# An antibody Fv against glycine cleavage system H protein

The target is a bacterial glycine cleavage system H protein.

Target sequence: MAQYEIPQGLYYTRDHAWVKVEGNTIRIGITDFMQKLAGEITFIRIPRVGKTLAAGATLSSIQSGKWAGKIQVPLAGKVLAVNSELPGNPKLLNSDSYGAGWICVMEPDNLAAGLQDLIHGDDADKFFTEEHAKFAKPE

Starting Fv, numbered sequentially along each chain: VH: EVQLVQSGAEVKKPGSSVKVSCKASGYTSTTGIIHWVRQAPGQGLEWIGEILIYFGWVKYNQKFKDRATLTVDKSTSTAYMELSSLRSEDTAVYYCARSGVREEERILNVWGQGTLVTVSS VL: DIQMTQSPSSVSASVGDRVTITCKASQSISTNLAWYQQKPGKSPKLLIYKAGNLASGVPSRFSDSGSGTDFTLTISSLQPEDFATYFCQQSYDSPWTFGGGTKVEIK

The two are predicted to dock like this:
């Protein structure tokens, strides 16, 4: 949609995490759609390197002026790296959600199986079209 | 047409918890906000907090932050308010109300029927 | 927190009377004010939102005025169904807060 950035070649969860496959690892962040609904993000707690996380567990806690919420783990695995810039500059999640606003890199327990459950390709275009339409309707 | 139907009255002892449900009926968008407001007998209205249905994101009145928990189950169109460490002064009618997400739509034009919670020893 | 001070606490009036209720905010809330009607045992019903906007289905005898800190609800000609308690509410800042209420009673 014209109001939201939707990069090609990514996988997505229905909870608006994006997943970029980088060899045997994945990079994770939040979609442009999600950051726009959150408003200016003022706080994020990033996961610890070395932590093992289950799918659906809490990856991060975020706060904005409007909301407090959580970002869920898209695939089970081990945290290999984190974006150490985010706690000091959480607005990177707003200004560059698909780039500098990345949250962590994980080694998934089973990459191929995990990706089968994620939204990709033409299904992503459909997903974001439907998401935008849900918020375009007058209440 | 949206209607909000709340769970029935509850009698609780001090120190316990209560969980009030608020089910949306009729066709609804998953993008609205459920607000929780209480009214003690003979008293005014007090806003507890709100939950963005779509993501389950919350905002609490600071007064309730440590005791209130707002959740939503989108599959059943039901919002919940749990209040812990109950005291006699928590005796009130608890309302849910729905608004839109956009600033101009943040108005409380749909209310549940209210749930009386009585806290007594 | 923004305090909403409502007066009077009660009004005794007859059908056909003009009734005026005031609401004062402890700081400017611009036009972010709503008025509700509540009858005994019932949920609040929205009358006016964002100062000056009459909710759907609300009779034109209901009106308001004001912005900033001082607001007024007016019922131009009181009807039998208007005997109720009225609340103001600010939506400018969290937490949202309500006035203490004004009970409009039959004389």
């Amino acid at each position: 949609m014209a109001q939201y950035e939707i990069p090609q070649g990514l996988y997505y969860t229905r909870d608006h995490a994006w997943v970029k496959v980088e060899g045997n690892t994945i990079r994770i962040g939040i979609t442009d759609f999600m950051q726009k609904l959150a408003g200016e993000i003022t706080f994020i707690r990033i996961p610890r390197v070395g932590k093992t996380l289950a799918a659906g567990a809490t990856l991060s806690s975020i706060q904005s002026g409007k909301w407090a919420g959580k970002i869920q783990v898209p695939l089970a695995g081990k945290v290999l790296a984190v974006n150490s810039e985010l706690p000091g500059n959480p607005k990177l999640l707003n200004s560059d959600s698909y780039g500098a606003g990345w949250i962590c890199v994980m080694e998934p327990d089973n990459l191929a199986a995990g990706l089968q459950d994620l939204i990709h390709g033409d299904d992503a275009d459909k997903f974001f079209t439907e998401e935008h339409a849900k918020f375009a309707k007058p209440e | 047409e949206v209607q909000l139907v709340q769970s029935g009255a509850e009698v609780k002892k001090p120190g316990s918890s209560v969980k009030v449900s608020c089910k949306a009926s009729g066709y609804t968008s998953t993008t609205g906000i459920i607000h929780w407001v209480r009214q003690a007998p003979g008293q005014g209205l007090e806003w507890i907090g709100e939950i963005l249905i779509y993501f389950g994101w919350v905002k609490y009145n600071q007064k309730f932050k440590d005791r209130a928990t707002l959740t939503v189950d989108k599959s059943t169109s039901t919002a919940y308010m749990e209040l812990s460490s109950l005291r006699s002064e928590d005796t009130a009618v608890y309302y849910c109300a729905r608004s839109g997400v956009r600033e101009e739509e943040r108005i409380l034009n749909v209310w549940g029927q209210g749930t009386l919670v009585t806290v007594s020893s | 927190d923004i305090q909403m001070t409502q007066s009077p606490s009660s009004v005794s009036a007859s059908v056909g009377d003009r009734v005026t209720i005031t609401c004062k905010a402890s700081q400017s809330i611009s036009t972010n004010l709503a008025w509700y009607q509540q009858k005994p045992g019932k949920s609040p019903k929205l009358l006016i939102y964002k100062a000056g906007n009459l909710a759907s289905g609300v009779p034109s005898r209901f009106s308001d005025s004001g912005s900033g800190t001082d607001f007024t609800l007016t019922i131009s000609s009181l009807q039998p169904e208007d005997f109720a308690t009225y609340f103001c509410q600010q939506s400018y800042d969290s937490p949202w807060t309500f006035g203490g209420g004004t009970k409009v009673e039959i004389k």

All the structures and binding effects described here are predicted by computation, and none has been measured.

## The heavy chain beside target Glu131 and Lys134

The first trial makes two replacements together, heavy T30D/Y54K, and predicted binding is stronger. Heavy Thr30, in CDR-H1, has no lasting contact with the target, whereas Asp30 forms a salt bridge with target Lys134. In CDR-H2, heavy Tyr54 hydrogen-bonds to target Glu131 and rests against both it and Phe135. Lys54 makes a salt bridge with Glu131 instead, although it also comes near the positive charge of target Lys134.

The new side chains thus pair with opposite charges on one target helix, which plausibly explains the gain, but this trial cannot divide the credit between them. Heavy Phe55, Trp57 and Val101 also pick up nonpolar contacts, while heavy Arg102 loses a hydrogen bond to the target backbone. This variant becomes the template, the best design so far and the one on which new replacements are made.

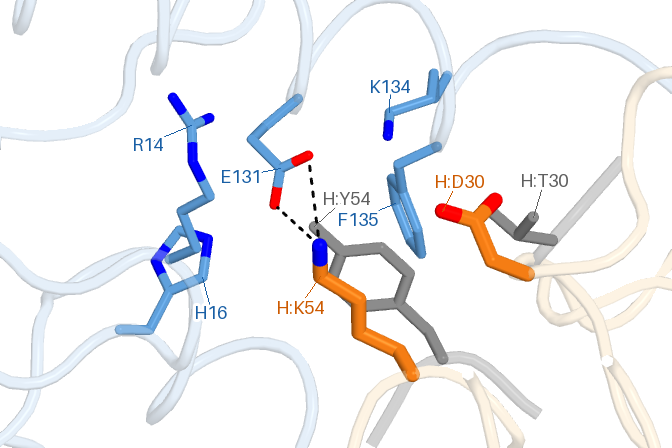
Heavy T30D/Y54K, with old side chains in gray, new ones in orange, and target Arg14, His16, Glu131, Lys134 and Phe135 in blue. Dashes in these pictures mark polar contacts in a single prediction; the text goes by what most predictions agree on, which may be fewer bonds.

## The nonpolar patch and the charges around it

Heavy W57F is predicted to be very damaging. In the template, heavy Trp57 of CDR-H2 lies against target Met34, Leu37 and Ala38 on a helix, and also reaches Ile62, Trp67, Ala68 and Gly69. With Phe57, the complex cannot be modelled reliably, so there are no new contacts to compare. Phenylalanine is still aromatic, but its single ring is probably too small to cover this broad patch.

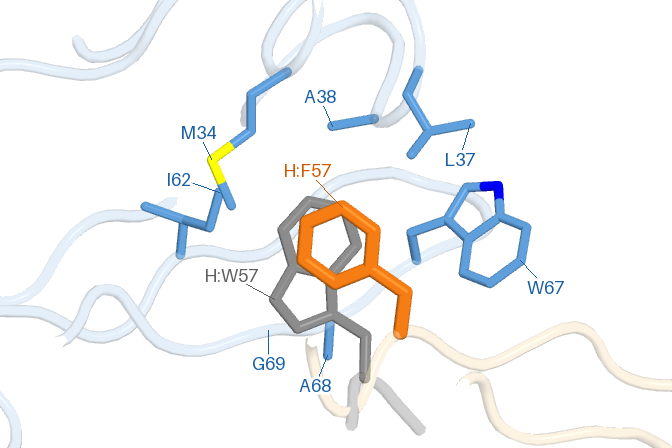
Heavy W57F among target Met34, Leu37, Ala38, Ile62 and Trp67.

With heavy R98N, the modelled interaction gets weaker. Heavy Arg98, at the base of CDR-H3, forms a salt bridge with target Glu139, while the shorter, neutral asparagine finds no regular partner. Heavy Glu105 also loses touch with target Pro138. The missing charge pair is the likeliest cause, and the template keeps its arginine.

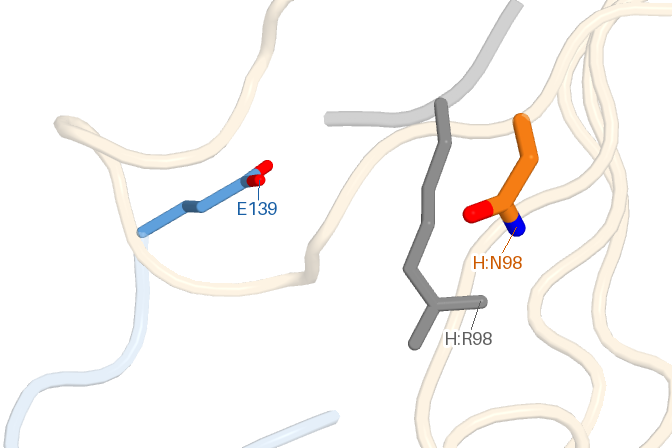
Heavy R98N shown with target Glu139.

Back in CDR-H2, heavy F55H is predicted to destabilize the complex severely. Heavy Phe55 nestles among target Asp15, His16, Phe33, Met34 and Leu37, and the histidine variant yields no trustworthy binding arrangement. Much of this site is hydrophobic, so a smaller, more polar ring may fill it poorly and pay more to leave water. Phe55 stays.

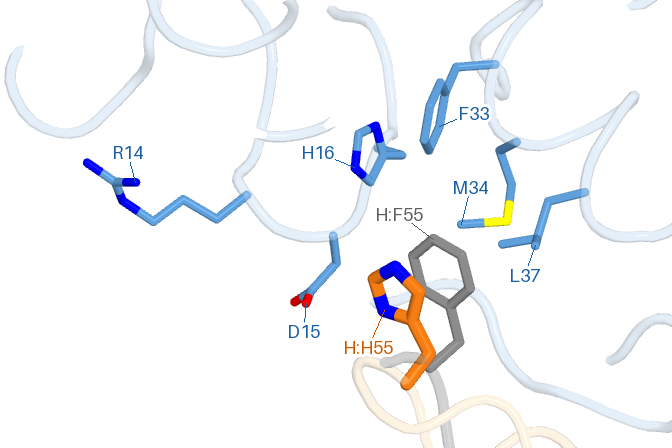
Heavy F55H alongside target Asp15, His16, Phe33, Met34 and Leu37.

Predicted binding is much weaker with heavy D30L. Leucine cannot keep the salt bridge from heavy Asp30 to target Lys134, and it makes no persistent contact of its own. Heavy Thr31 also comes away from Lys134, and heavy Arg98 loses its salt bridge to target Glu139. Heavy Lys54 no longer sits near the like charge of Lys134, but any relief appears too small to compensate. A negative charge seems to suit this spot far better than a hydrophobic group of similar shape, and Asp30 is retained.

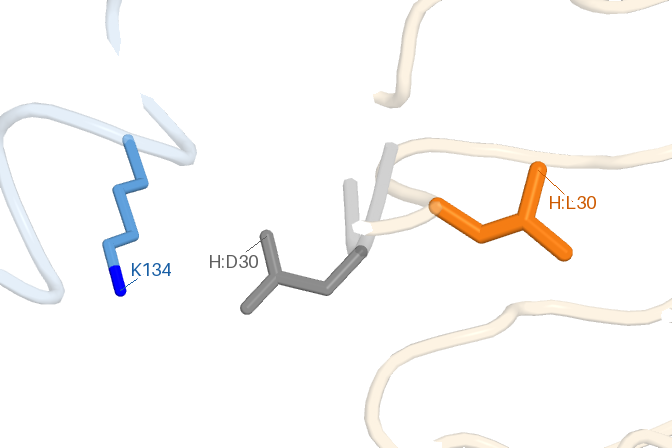
Heavy D30L shown with target Lys134.

## Around target Trp67 and Phe135

The next trial, heavy I33M, is predicted to be very harmful. Both isoleucine and methionine at this CDR-H1 position touch target Trp67, but with methionine the Fv shifts on the target. Heavy Phe55 loses contact with target Met34, and heavy Lys59 loses its hydrogen bond to the backbone of target Gly65. New hydrogen bonds run from heavy Lys54 and Arg102 to the backbones of target Arg14 and Ala133, respectively. The compact, branched isoleucine may seat the Fv in a way that the longer, flexible methionine cannot, and it remains in the template.

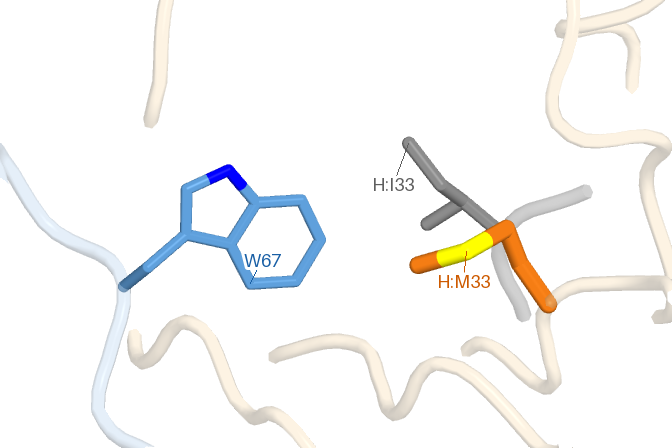
Heavy I33M next to target Trp67.

Heavy T31A, in the same loop, is predicted to be advantageous. Heavy Thr31 leans on target Lys134 and hydrogen-bonds to target Glu139. Alanine gives up that bond but touches both Lys134 and Phe135. One reading is that a small methyl group fits the helix more closely, and that a hydrogen bond to the target's last residue, which may well be mobile, is worth little. Ala31 joins the template.

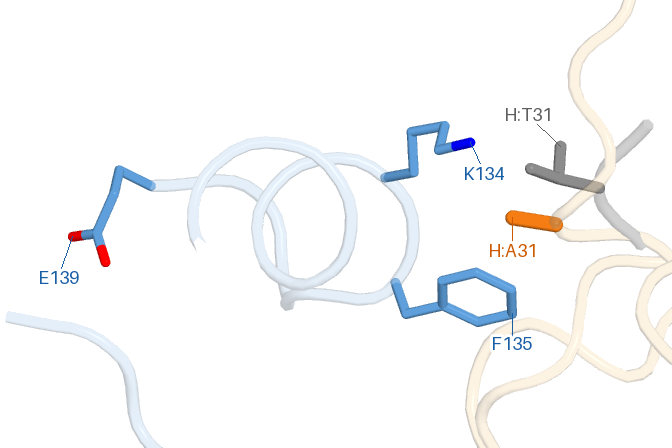
Heavy T31A with target Lys134, Phe135 and Glu139.

The modelled interaction gets stronger with heavy V58Y. Valine and tyrosine at this CDR-H2 position both rest against target Ala68 and share a backbone-to-backbone hydrogen bond with it. The only change elsewhere is that heavy Lys59 stops touching target Trp67, so the contacts do not explain the improvement. Tyr58 is carried forward.

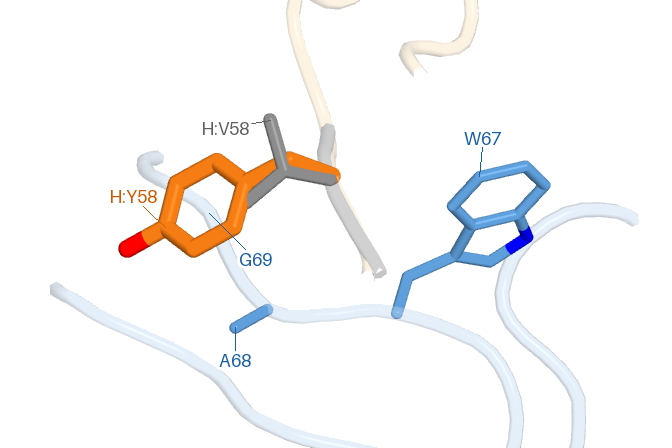
Heavy V58Y beside target Trp67, Ala68 and Gly69.

Heavy E50A is predicted to be tolerated, leaving binding about unchanged. Heavy Glu50 of CDR-H2 lies against target Trp67, which alanine only grazes. Meanwhile heavy Lys59 regains its contact with that tryptophan, perhaps making up the difference. The glutamate has no salt bridge with the target to lose, which may also be why it is dispensable. With no clear gain, the template keeps Glu50.

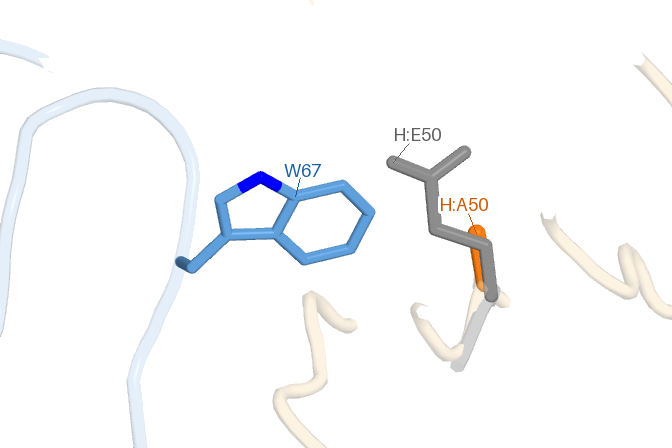
Heavy E50A shown with target Trp67.

In CDR-H3, heavy R102Q is predicted to be harmless but of no real help. By this stage heavy Arg102 only brushes target Phe135, Ala136 and Lys137, and glutamine has just a faint contact with Phe135. Neither side chain seems engaged enough to matter much, and the template is unchanged.

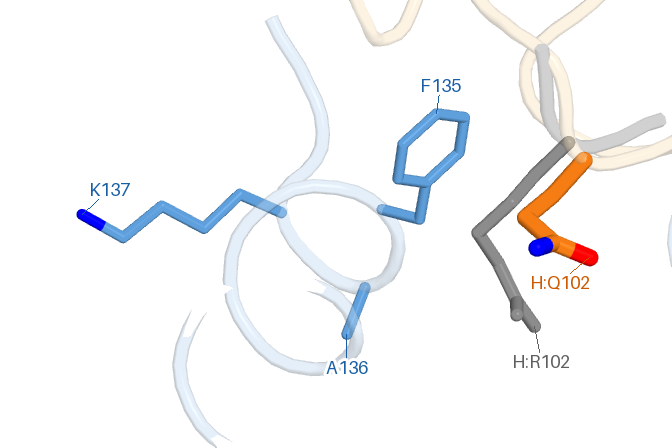
Heavy R102Q with target Phe135, Ala136 and Lys137.

## CDR-H2 and its CDR-H1 neighbor

Together, heavy A31V/F55Y make predicted binding much weaker. Heavy Val31 keeps the contact with target Lys134 but loses the one alanine makes with Phe135. Heavy Tyr55 retains the phenylalanine's contacts with target His16, Met34 and Leu37, adds Asp15 and Phe135, and hydrogen-bonds to His16 and Glu131. Elsewhere, heavy Asp30 is no longer near the like charge of target Glu131, and heavy Trp57 loses a hydrogen bond that it makes in the template to the backbone of target Lys70.

Extra contacts, then, need not mean a better fit. The added hydroxyl may disturb the neighboring tryptophan, or valine may be too bulky against the helix. Neither replacement is tried alone, so the blame cannot be assigned, and both are dropped.

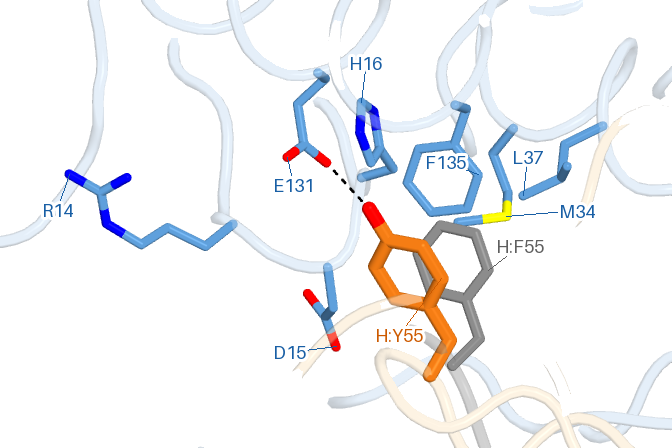
Heavy F55Y among target Asp15, His16, Met34, Leu37, Glu131 and Phe135.

Heavy W57M is predicted to destabilize the complex greatly. In the current template, heavy Trp57 spans target Met34, Ala38, Ile62, Trp67 and Gly69 and hydrogen-bonds to the Lys70 backbone. The methionine variant cannot be placed on the target with confidence. Taken with the phenylalanine result, this suggests that being hydrophobic is not enough, since both substitutes lack the wide double ring and the NH donor of tryptophan. Trp57 stays.

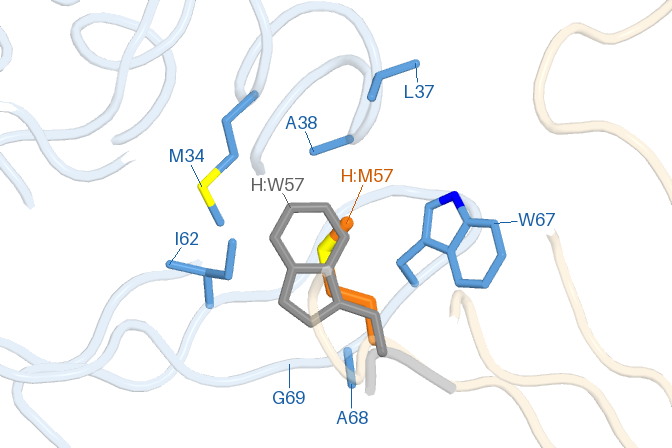
Heavy W57M with target Met34, Ala38, Ile62, Trp67 and Gly69.

Heavy K54Y, which restores the starting residue, is predicted to be harmful. Both side chains touch target Phe135, but tyrosine exchanges the salt bridge to target Glu131 for a hydrogen bond and close packing. Heavy Trp57 also loses its contact with target Ile62 and its bond to the Lys70 backbone. The like-charge pairings of heavy Lys54 with target Lys134 and heavy Asp30 with target Glu131 disappear, apparently without offsetting these losses. Because position 54 changes alone, this trial supports a contribution from lysine itself, probably through its salt bridge, and the template keeps it.

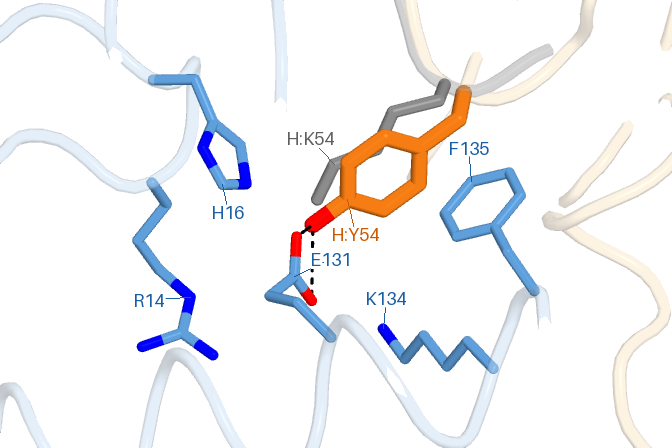
Heavy K54Y alongside target Arg14, His16, Glu131, Lys134 and Phe135.

With heavy W57M/Y58T, the modelled interaction gets far weaker. In the template, heavy Trp57 covers the nonpolar patch while heavy Tyr58 pairs its backbone with target Ala68. The variant gives no dependable structure from which to read either position. Since W57M alone is already predicted to be very damaging, the trial says little about threonine at heavy position 58. Neither replacement is kept.

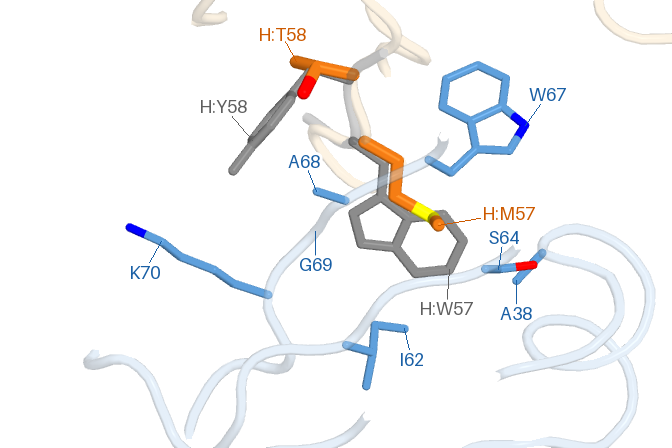
Heavy W57M/Y58T with target Ala38, Ile62, Trp67, Ala68, Gly69 and Lys70.

## The whole interface

The best design overall carries heavy T30D/T31A/Y54K/V58Y and an unchanged light chain. Its predicted binding is much stronger than that of the starting Fv, and its interface is modelled with confidence.

Final sequence: VH: EVQLVQSGAEVKKPGSSVKVSCKASGYTSDAGIIHWVRQAPGQGLEWIGEILIKFGWYKYNQKFKDRATLTVDKSTSTAYMELSSLRSEDTAVYYCARSGVREEERILNVWGQGTLVTVSS VL: DIQMTQSPSSVSASVGDRVTITCKASQSISTNLAWYQQKPGKSPKLLIYKAGNLASGVPSRFSDSGSGTDFTLTISSLQPEDFATYFCQQSYDSPWTFGGGTKVEIK

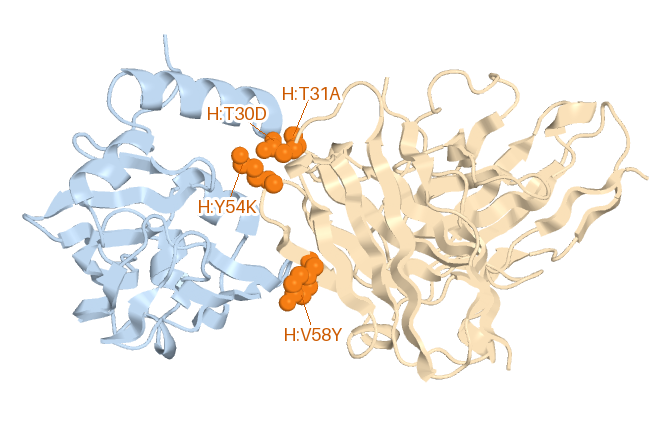
The whole final complex, with the target in pale blue, the binder in pale orange and the side chains that differ from the start as orange spheres.

The predictions favor an interface carried by the heavy chain, with CDR-H2 at its center. They call for tryptophan at heavy 57, spanning the patch formed by target Met34, Ala38, Ile62 and Trp67, and phenylalanine at heavy 55, against target His16, Met34 and Leu37. Heavy Ile33 and Leu52 add branched nonpolar side chains around target Trp67. Heavy Tyr58 and Lys59 hydrogen-bond to the nearby target backbone, with tyrosine preferred to valine at 58 for reasons the contacts leave open.

Along the target helix bearing Glu131, Lys134 and Phe135, the predictions favor complementary charges and a close fit: aspartate at heavy 30, lysine at heavy 54 and a small alanine at heavy 31, with heavy Val101 also touching Phe135. Arginine is preferred to asparagine at heavy 98, although its salt bridge is not among the final design's contacts. Heavy 50 and 102 look more forgiving, accepting alanine and glutamine respectively.

The changes to avoid, by these predictions, are a smaller side chain at heavy 57, histidine at 55, methionine at 33, the A31V/F55Y combination, and the removal of charge at 30, 54 or 98.